The target was a phosphohistidine phosphatase from Alphaproteobacteria, or possibly one domain of it. Its site combined a basic patch, a partly nonpolar surface edged with glutamates, and a polar loop.

Target sequence: MKYLYIIRHAKAEASTSQINDHDRKLTNKGIERAKNLNSWLKNKTPHIEGLLTSSSLRTLQTTDIICNGMIPPIKKIVDKKLYAASEENLIDYISFLDDNLTTIGIVGHQPSLQELAFILVASYAEGYDKVLNSNFSTSNAILILLNIKRWDQIAPRVGILADYFDSKIK

Starting design, a 63-residue minibinder: ERRREQREYFEALIKRSEHQMPRLIELASGEKDEDDREEVLRDFRSWRKYFEKVLEKFDEAIQ

Folding the sequences together gives this model.
Amino acid sequence: MKYLYIIRHAKAEASTSQINDHDRKLTNKGIERAKNLNSWLKNKTPHIEGLLTSSSLRTLQTTDIICNGMIPPIKKIVDKKLYAASEENLIDYISFLDDNLTTIGIVGHQPSLQELAFILVASYAEGYDKVLNSNFSTSNAILILLNIKRWDQIAPRVGILADYFDSKIK
Amino acid sequence: ERRREQREYFEALIKRSEHQMPRLIELASGEKDEDDREEVLRDFRSWRKYFEKVLEKFDEAIQ
């Protein structure tokens, strides 16, 4: 069994003529919502061992907040290939992960994160059957239980959506 | 057979995109917080761009 947390970065400032998309930083509201996500993750099993993070500023800042105070510490894995990656690129990237890692998170971007979840999820834990039918907002997270032994076995419909954090409910 | 599976894959992606875009508009219409509404509208534009890309790939696949 492998475990995947899919996490959308926290709320970021809009682009301007002086600030390109890659360099948009978190808003104060985004920072506060990411702290709530950190608190939620601290009490969750399984614990995230490695956190894949897009190279954009908003995903880096989100990852730093999520990792704060985590015991044991989360390994941060930053890669620019995750910026603007398609859901197919994400699956391919995950397929090459070290099999010693059992529980991984990914901090990324819409719409590819929601498409990734849709491709992987075959069934839902009780109460979660409508989670993928709604918008996956900033600072939201889902947990997918993958019925695989190795990351290179990742494939469509091998997952169960088992947990969900909605950053706007609190 | 492989072409049928690929066409079915793209058709599913198109249907999901068509479902999401009206939902995002409905959500934006009900959102009173201006910052959260702007986020929803940004998400709508991202889904629209994705939908156009999927349509382009679908058109290529059936030629």

All structures and binding effects here came from prediction, not from experiment.

The binder presented two helices and their connecting loop. Its acidic D33, D36, E39 and D43 faced the target's basic R8, K11, K29 and R33. Binder R16, W47 and Y50 covered the surface around target P111, E115 and F118, while binder R23 and L24 met the loop at target N133 and N135. Each step edited the reference, meaning the best design so far.

## Step 1

A12T, L13F and Y50F together were inferior to the starting design by the score. The variant could not be placed reliably. In the reference, binder A12 had no stable contact, L13 grazed target E87 and E115, and Y50 lay on target P111 and E115 while hydrogen-bonding to E87. Phenylalanine cannot make that bond, but its share of the loss was unclear.

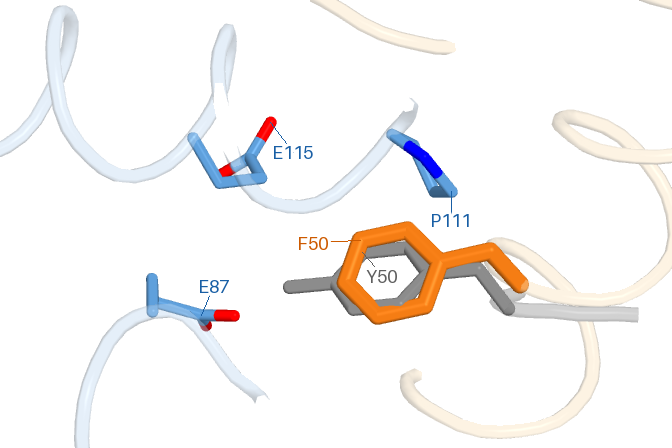
Y50F near target E87, P111 and E115, with the old side chain gray, the new one orange and target residues blue. Dashes in these pictures mark polar contacts in a single prediction; a bond that most other predictions lack is treated as absent in the text.

## Step 2

With R16Y, Q20H and D33W, predicted affinity decreased sharply. Binder R16 had paired with target E115 and loop residue D33 with target K29, while Q20 only skimmed the site. Neutral aromatics cannot replace those salt bridges, which may explain why no convincing complex emerged.

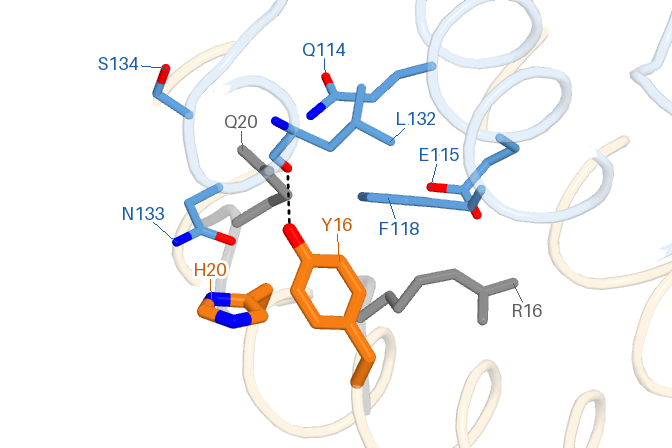
R16Y and Q20H with target Q114, E115, F118 and N133.

## Step 3

L24N, R42E and W47Y gave a design inferior by the score. Binder L24 had rested on target N135, and W47 on target P111, Q114 and E115. Both replacements offered less nonpolar surface, whereas R42E removed a positive charge near target R24. With the binding mode uncertain, these effects could not be separated.

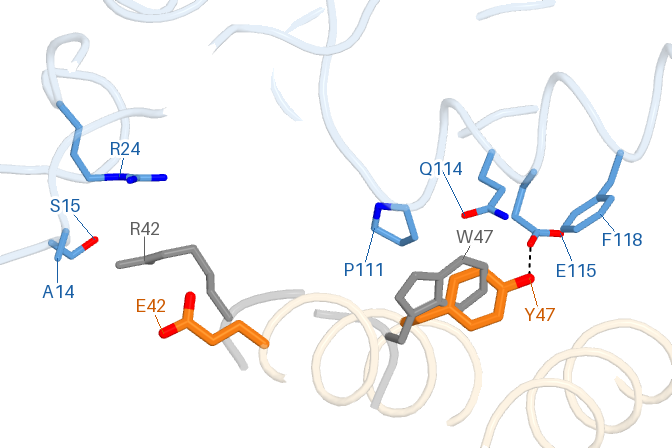
W47Y and R42E with target R24, P111, Q114 and E115.

## Step 4

Predicted affinity decreased greatly with Y9F, D33N and E39D. Binder Y9 had been peripheral, but D33N neutralized a partner of target K29. Binder E39 had paired with target K11 and hydrogen-bonded to both backbone and side chain of target T138. Aspartate might fall short of those partners, though no dependable model was available to show it.

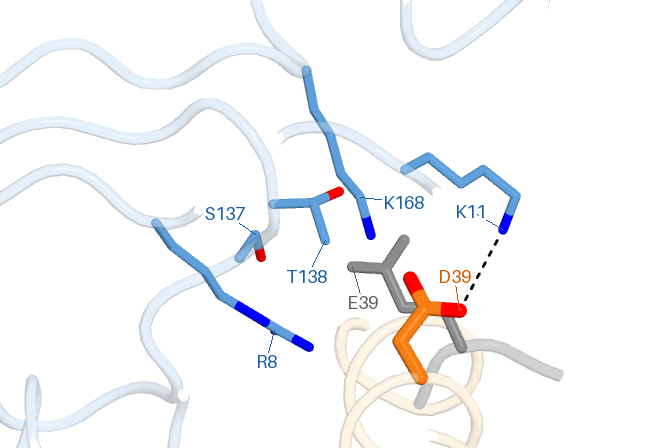
E39D with target R8, K11, T138 and K168.

## Step 5

The combination L24S, D35W and E39K was far inferior by the score. Its placement was unresolved. Serine shrank the side chain on target N135, and tryptophan added bulk where binder D35 had met target K11. Lysine at 39 replaced an acid facing the basic patch, so repulsion was a plausible contributor.

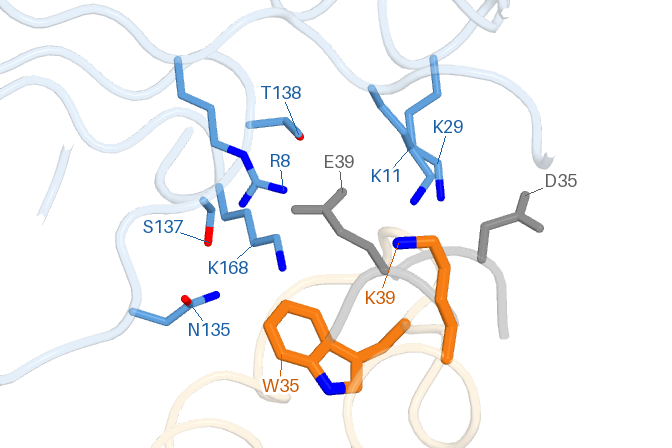
E39K and D35W, laid onto the reference pose, with target R8, K11, K29 and T138.

## Step 6

R16E, R23W, R42I and Y50R decreased predicted affinity. No reliable arrangement was found. Binder position 16 now carried the same charge as its former partner, target E115, and Y50R removed the ring from target P111. The other edits replaced the arginines that had bonded to the backbone of target N133 and approached target R24. Any of these could have mattered.

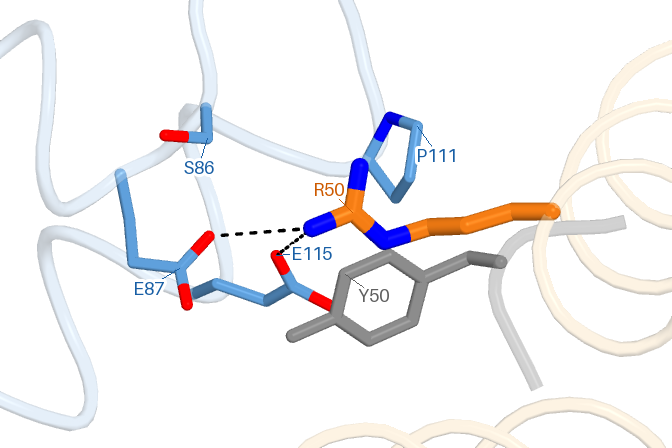
Y50R with target E87, P111 and E115.

## Step 7

L24A, E31S and D43S proved much inferior by the score. Binder E31 had only brushed target K168, but D43 had formed a salt bridge with target R8 and a hydrogen bond with N135. Serine lacks that charge, and alanine at 24 offered N135 little cover. Both probably contributed, although the variant's position was uncertain.

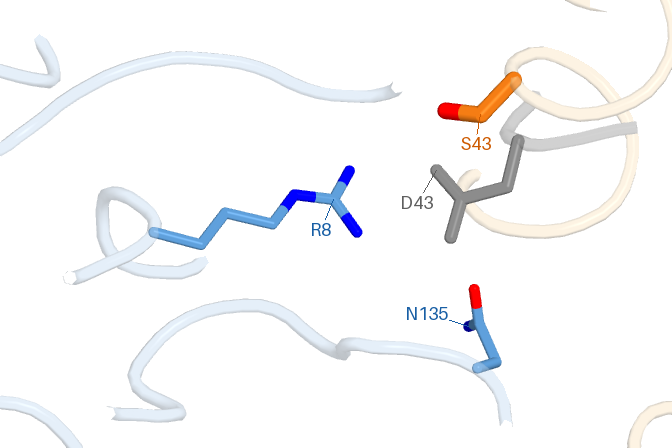
D43S, laid onto the reference pose, with target R8 and N135.

## Step 8

After L13P, R16Q and V40E, predicted affinity decreased. The complex was poorly defined. Proline at 13 could disrupt the first helix, and glutamine at 16 could not keep the salt bridge to target E115. Binder V40 had no persistent contact to lose.

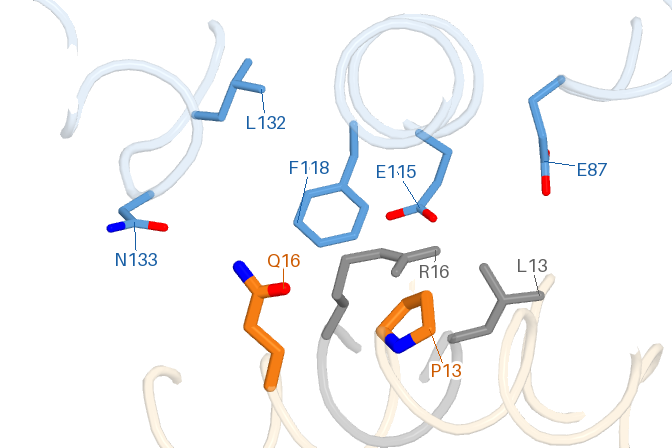
R16Q and L13P, laid onto the reference pose, with target E87, E115 and F118.

## Step 9

R3K, V40Y, R42E and W47Y made a design superior by the score, and it became the reference. Binder K3 stayed out of contact, while Y40 reached target N135, which valine had not. Binder E42 ended the like-charge encounter with target R24 and lightly touched K11 and A14. Binder Y47 still lay on target P111 and added hydrogen bonds to Q114 and E115. Elsewhere, binder Y50 settled against target E87, and E39 lost its bridge to target K11.

R42E and W47Y had also appeared in step 3, so the difference lay in keeping L24, adding Y40 and K3, or both.

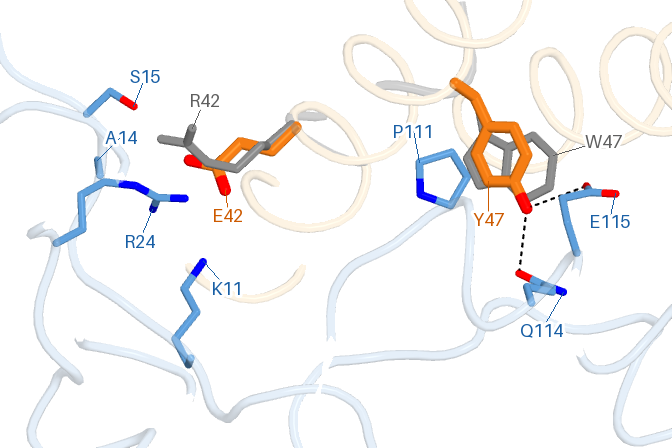
W47Y and R42E with target K11, R24, P111, Q114 and E115.

## Step 10

L13V, D35E, E39I and Y47W brought a large decrease in predicted affinity. The binder had no well-defined placement. The edits shortened L13, lengthened the acid paired with target K29, and removed the hydroxyl at 47. E39I was the leading suspect, since isoleucine could preserve neither the glutamate's bridge to target R8 nor its hydrogen bonds to T138.

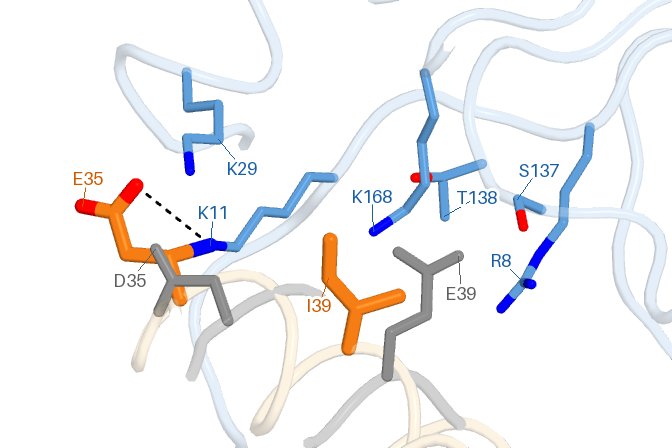
E39I and D35E with target R8, K11, K29 and T138.

## Step 11

Predicted affinity increased with R23L, S46L and Y50F, and all were carried forward. Binder L23 traded arginine's hydrogen bond to the target N133 backbone for packing on S134. Binder L46, like the serine before it, was marginal, now near target R8 and Q110. Binder F50 gave up target E87 but stayed on P111 and E115, so the hydroxyl was dispensable here. Binder L13 also gained contact with target E115, and Y40 with target K168. Closer packing may have outweighed the lost hydrogen bonds.

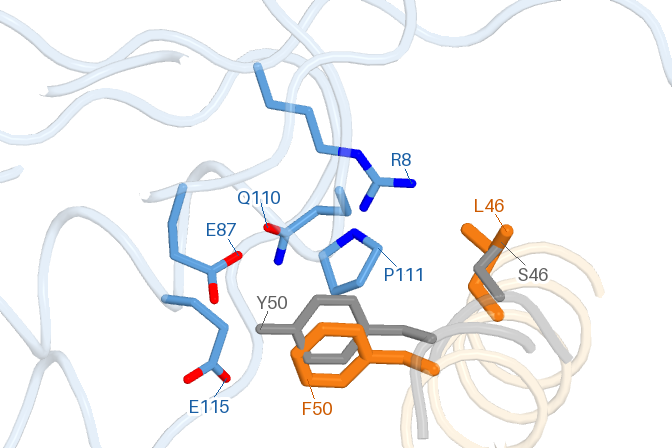
Y50F and S46L with target R8, E87, Q110, P111 and E115.

## Step 12

E18I, H19G, Y47R and R48K left the design far inferior by the score. No trustworthy complex resulted. Binder Y47 had lain on target P111 and bonded to Q114, whereas E18 and R48 had no lasting contacts and H19 only grazed target N133. Losing the ring could have cost something, but so could placing a flexible glycine within the first helix.

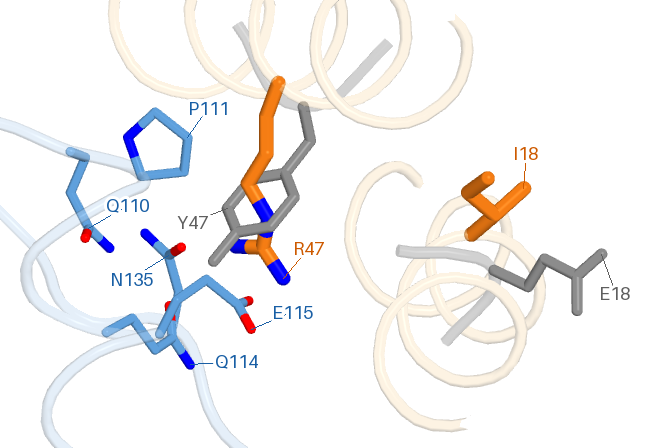
Y47R and E18I, laid onto the reference pose, with target P111, Q114 and E115.

## Step 13

Under L13F, E26A and E38D, predicted affinity decreased steeply. Binder F13 lay against target E115 as leucine had, position 26 remained uninvolved, and D38 just reached target K11. Binder Y9 lost its contact with target E88, but such modest changes did not explain so large a drop.

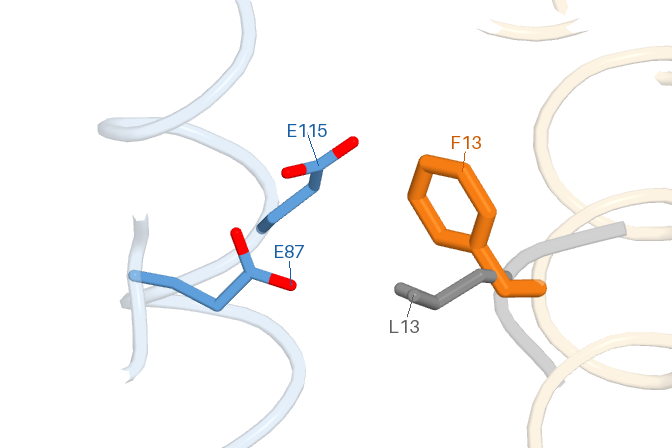
L13F with target E87 and E115.

## Step 14

The L13F, K15Q and S17A variant was inferior by the score. Binder positions 15 and 17 made no stable contacts before or after, and F13 again met target E115. Binder Y9 once more left target E88, and F50 lost target E115. The bulkier ring may have crowded its neighbors, although L13F was never tried alone.

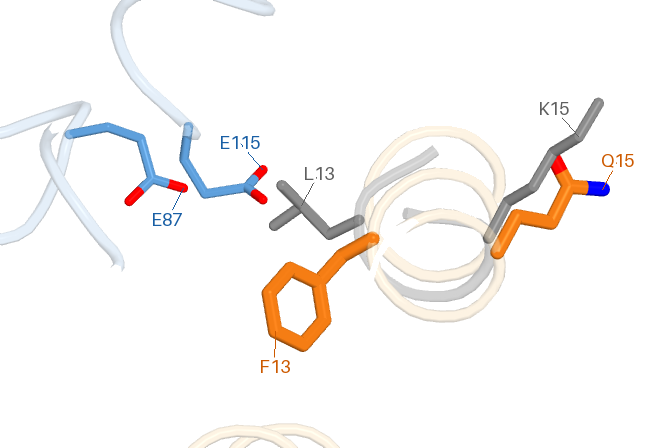
L13F and K15Q with target E87 and E115.

## Step 15

L27Y, D43F, L46F and F50E caused a major decrease in predicted affinity. The binder adopted a different pose. Its Y27, replacing a leucine near target N135, met target P111 and E115. Binder F43 and F46 lay on target Y83 and A84, with F43 also against H109, while E50 found no steady partner. These new contacts apparently did not make up for losing the bridge to target R8 and the ring at 50.

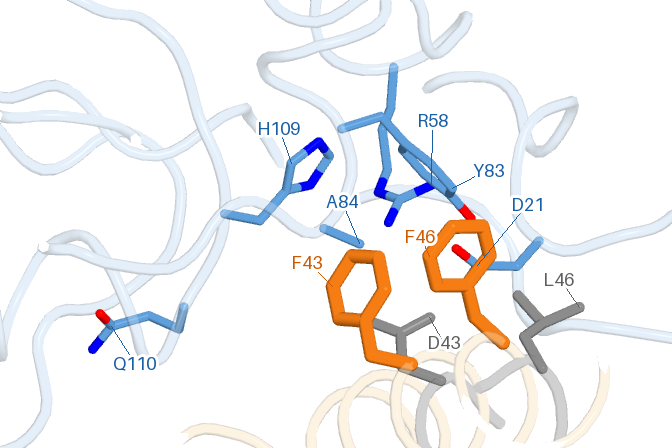
D43F and L46F, with the old binder laid onto the new pose, beside target Y83, A84 and H109.

## Step 16

By the score, R16L, D36N and E39K were far inferior. The variant's placement was doubtful. Binder R16 had paired with target E115, D36 with target K29, R33 and K168, and E39 with target R8 and K168. Neutralizing the first two and reversing the third likely undermined charge matching across the site.

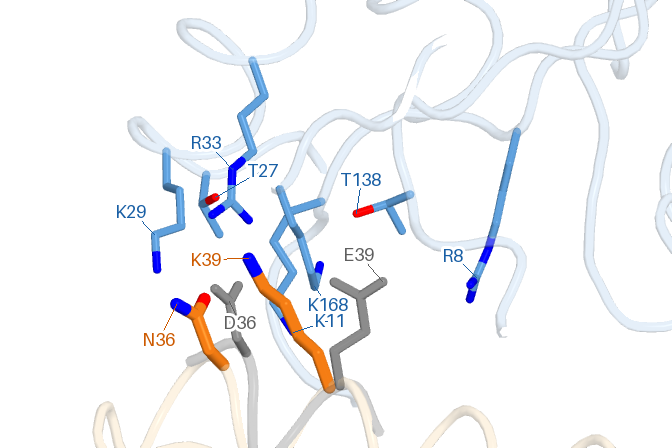
E39K and D36N, laid onto the reference pose, with target R8, K29, R33 and K168.

## Step 17

Predicted affinity decreased substantially with Y9L, D36E, Y40F and F50A. No clear binding mode remained. Leucine could not keep binder Y9's hydrogen bond to target E87, and alanine at 50 withdrew the ring from target P111 and E115. These seemed likelier causes than lengthening the acid at 36 or removing the hydroxyl at 40, both beside target K168.

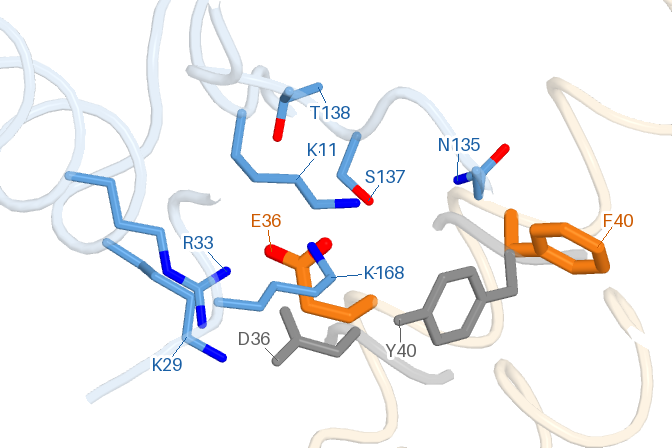
D36E and Y40F, laid onto the reference pose, with target K29, R33, N135 and K168.

## Step 18

L13V, R16P and L24A were markedly inferior by the score. The model could not settle on a complex. Smaller side chains replaced the leucines on target E115 and N135. Proline removed binder R16's hold on target E115 and F118 and may also have bent the helix.

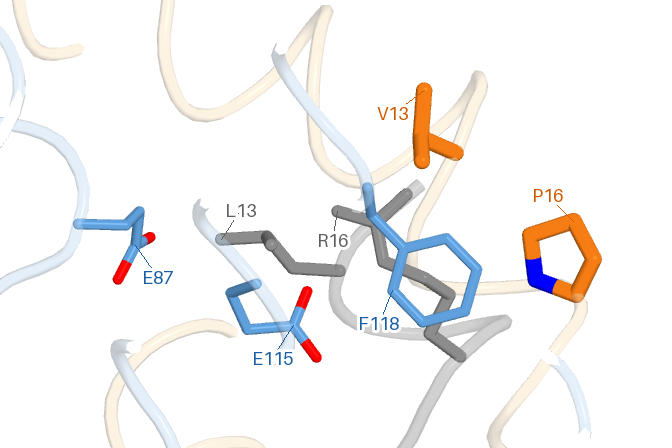
L13V and R16P, laid onto the reference pose, with target E87, E115 and F118.

## Step 19

With R7L, L24H and Y47R, predicted affinity increased, and this design became the reference. Binder position 7 remained out of contact. Binder H24 hydrogen-bonded to target N135, while L27 took over the packing there. Binder R47 gave up target P111 but kept the hydrogen bond to Q114 and gained a salt bridge to E115. Arginine was therefore acceptable at 47, suggesting that the loss in step 12 depended on its companion edits.

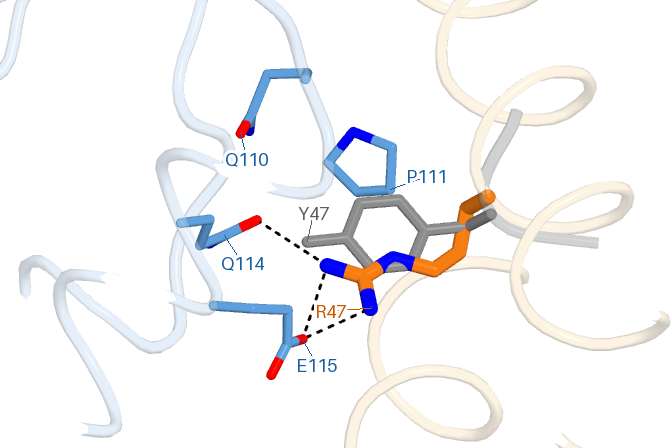
Y47R with target Q110, P111, Q114 and E115.

## The final design

The step 19 design was the best overall, far superior to the start by the score and with a confidently predicted interface. It carried R3K, R7L, R23L, L24H, V40Y, R42E, S46L, W47R and Y50F.

Final sequence: ERKREQLEYFEALIKRSEHQMPLHIELASGEKDEDDREEYLEDFRLRRKFFEKVLEKFDEAIQ

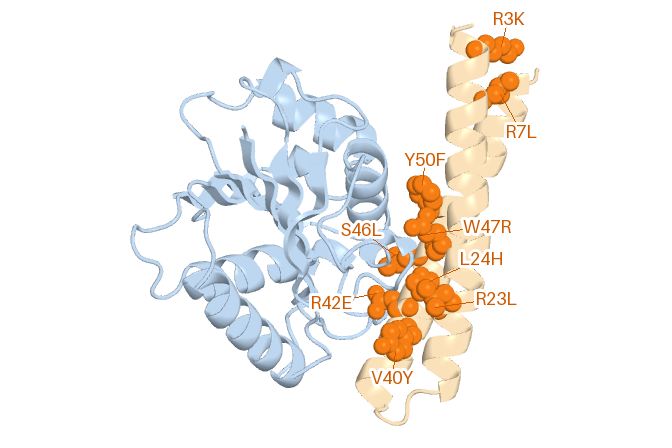
The final complex, with the target pale blue, the binder pale orange and side chains that differ from the start as orange spheres.

## What this target wants

Because edits always came in groups, preferences at single positions remained inferences. At the basic patch, the predictions favored acids: binder D33 and D35 for target K29, D36 for target R33, E38 for target K11, and D43 for target R8. Binder E39 appeared central, bridging target R8 and K168 while hydrogen-bonding to T138. Every variant that replaced it was far inferior by the score, even with aspartate.

Around target E115, the predictions favored positive charge beside nonpolar packing. That meant arginine at binder 16 and 47, leucine at 13, an aromatic ring at 50 over target P111, and tyrosine at 9 against target E87 and I119. Along the target loop from N133 to N135, they favored backbone hydrogen bonds from binder H19 and Q20, histidine or leucine at 24, and cover from L23, L27 and Y40.

The predictions argued against designs that neutralized or reversed the paired charges, put small side chains at binder 24 or 50, enlarged L13 to phenylalanine, or introduced proline or glycine into the first helix.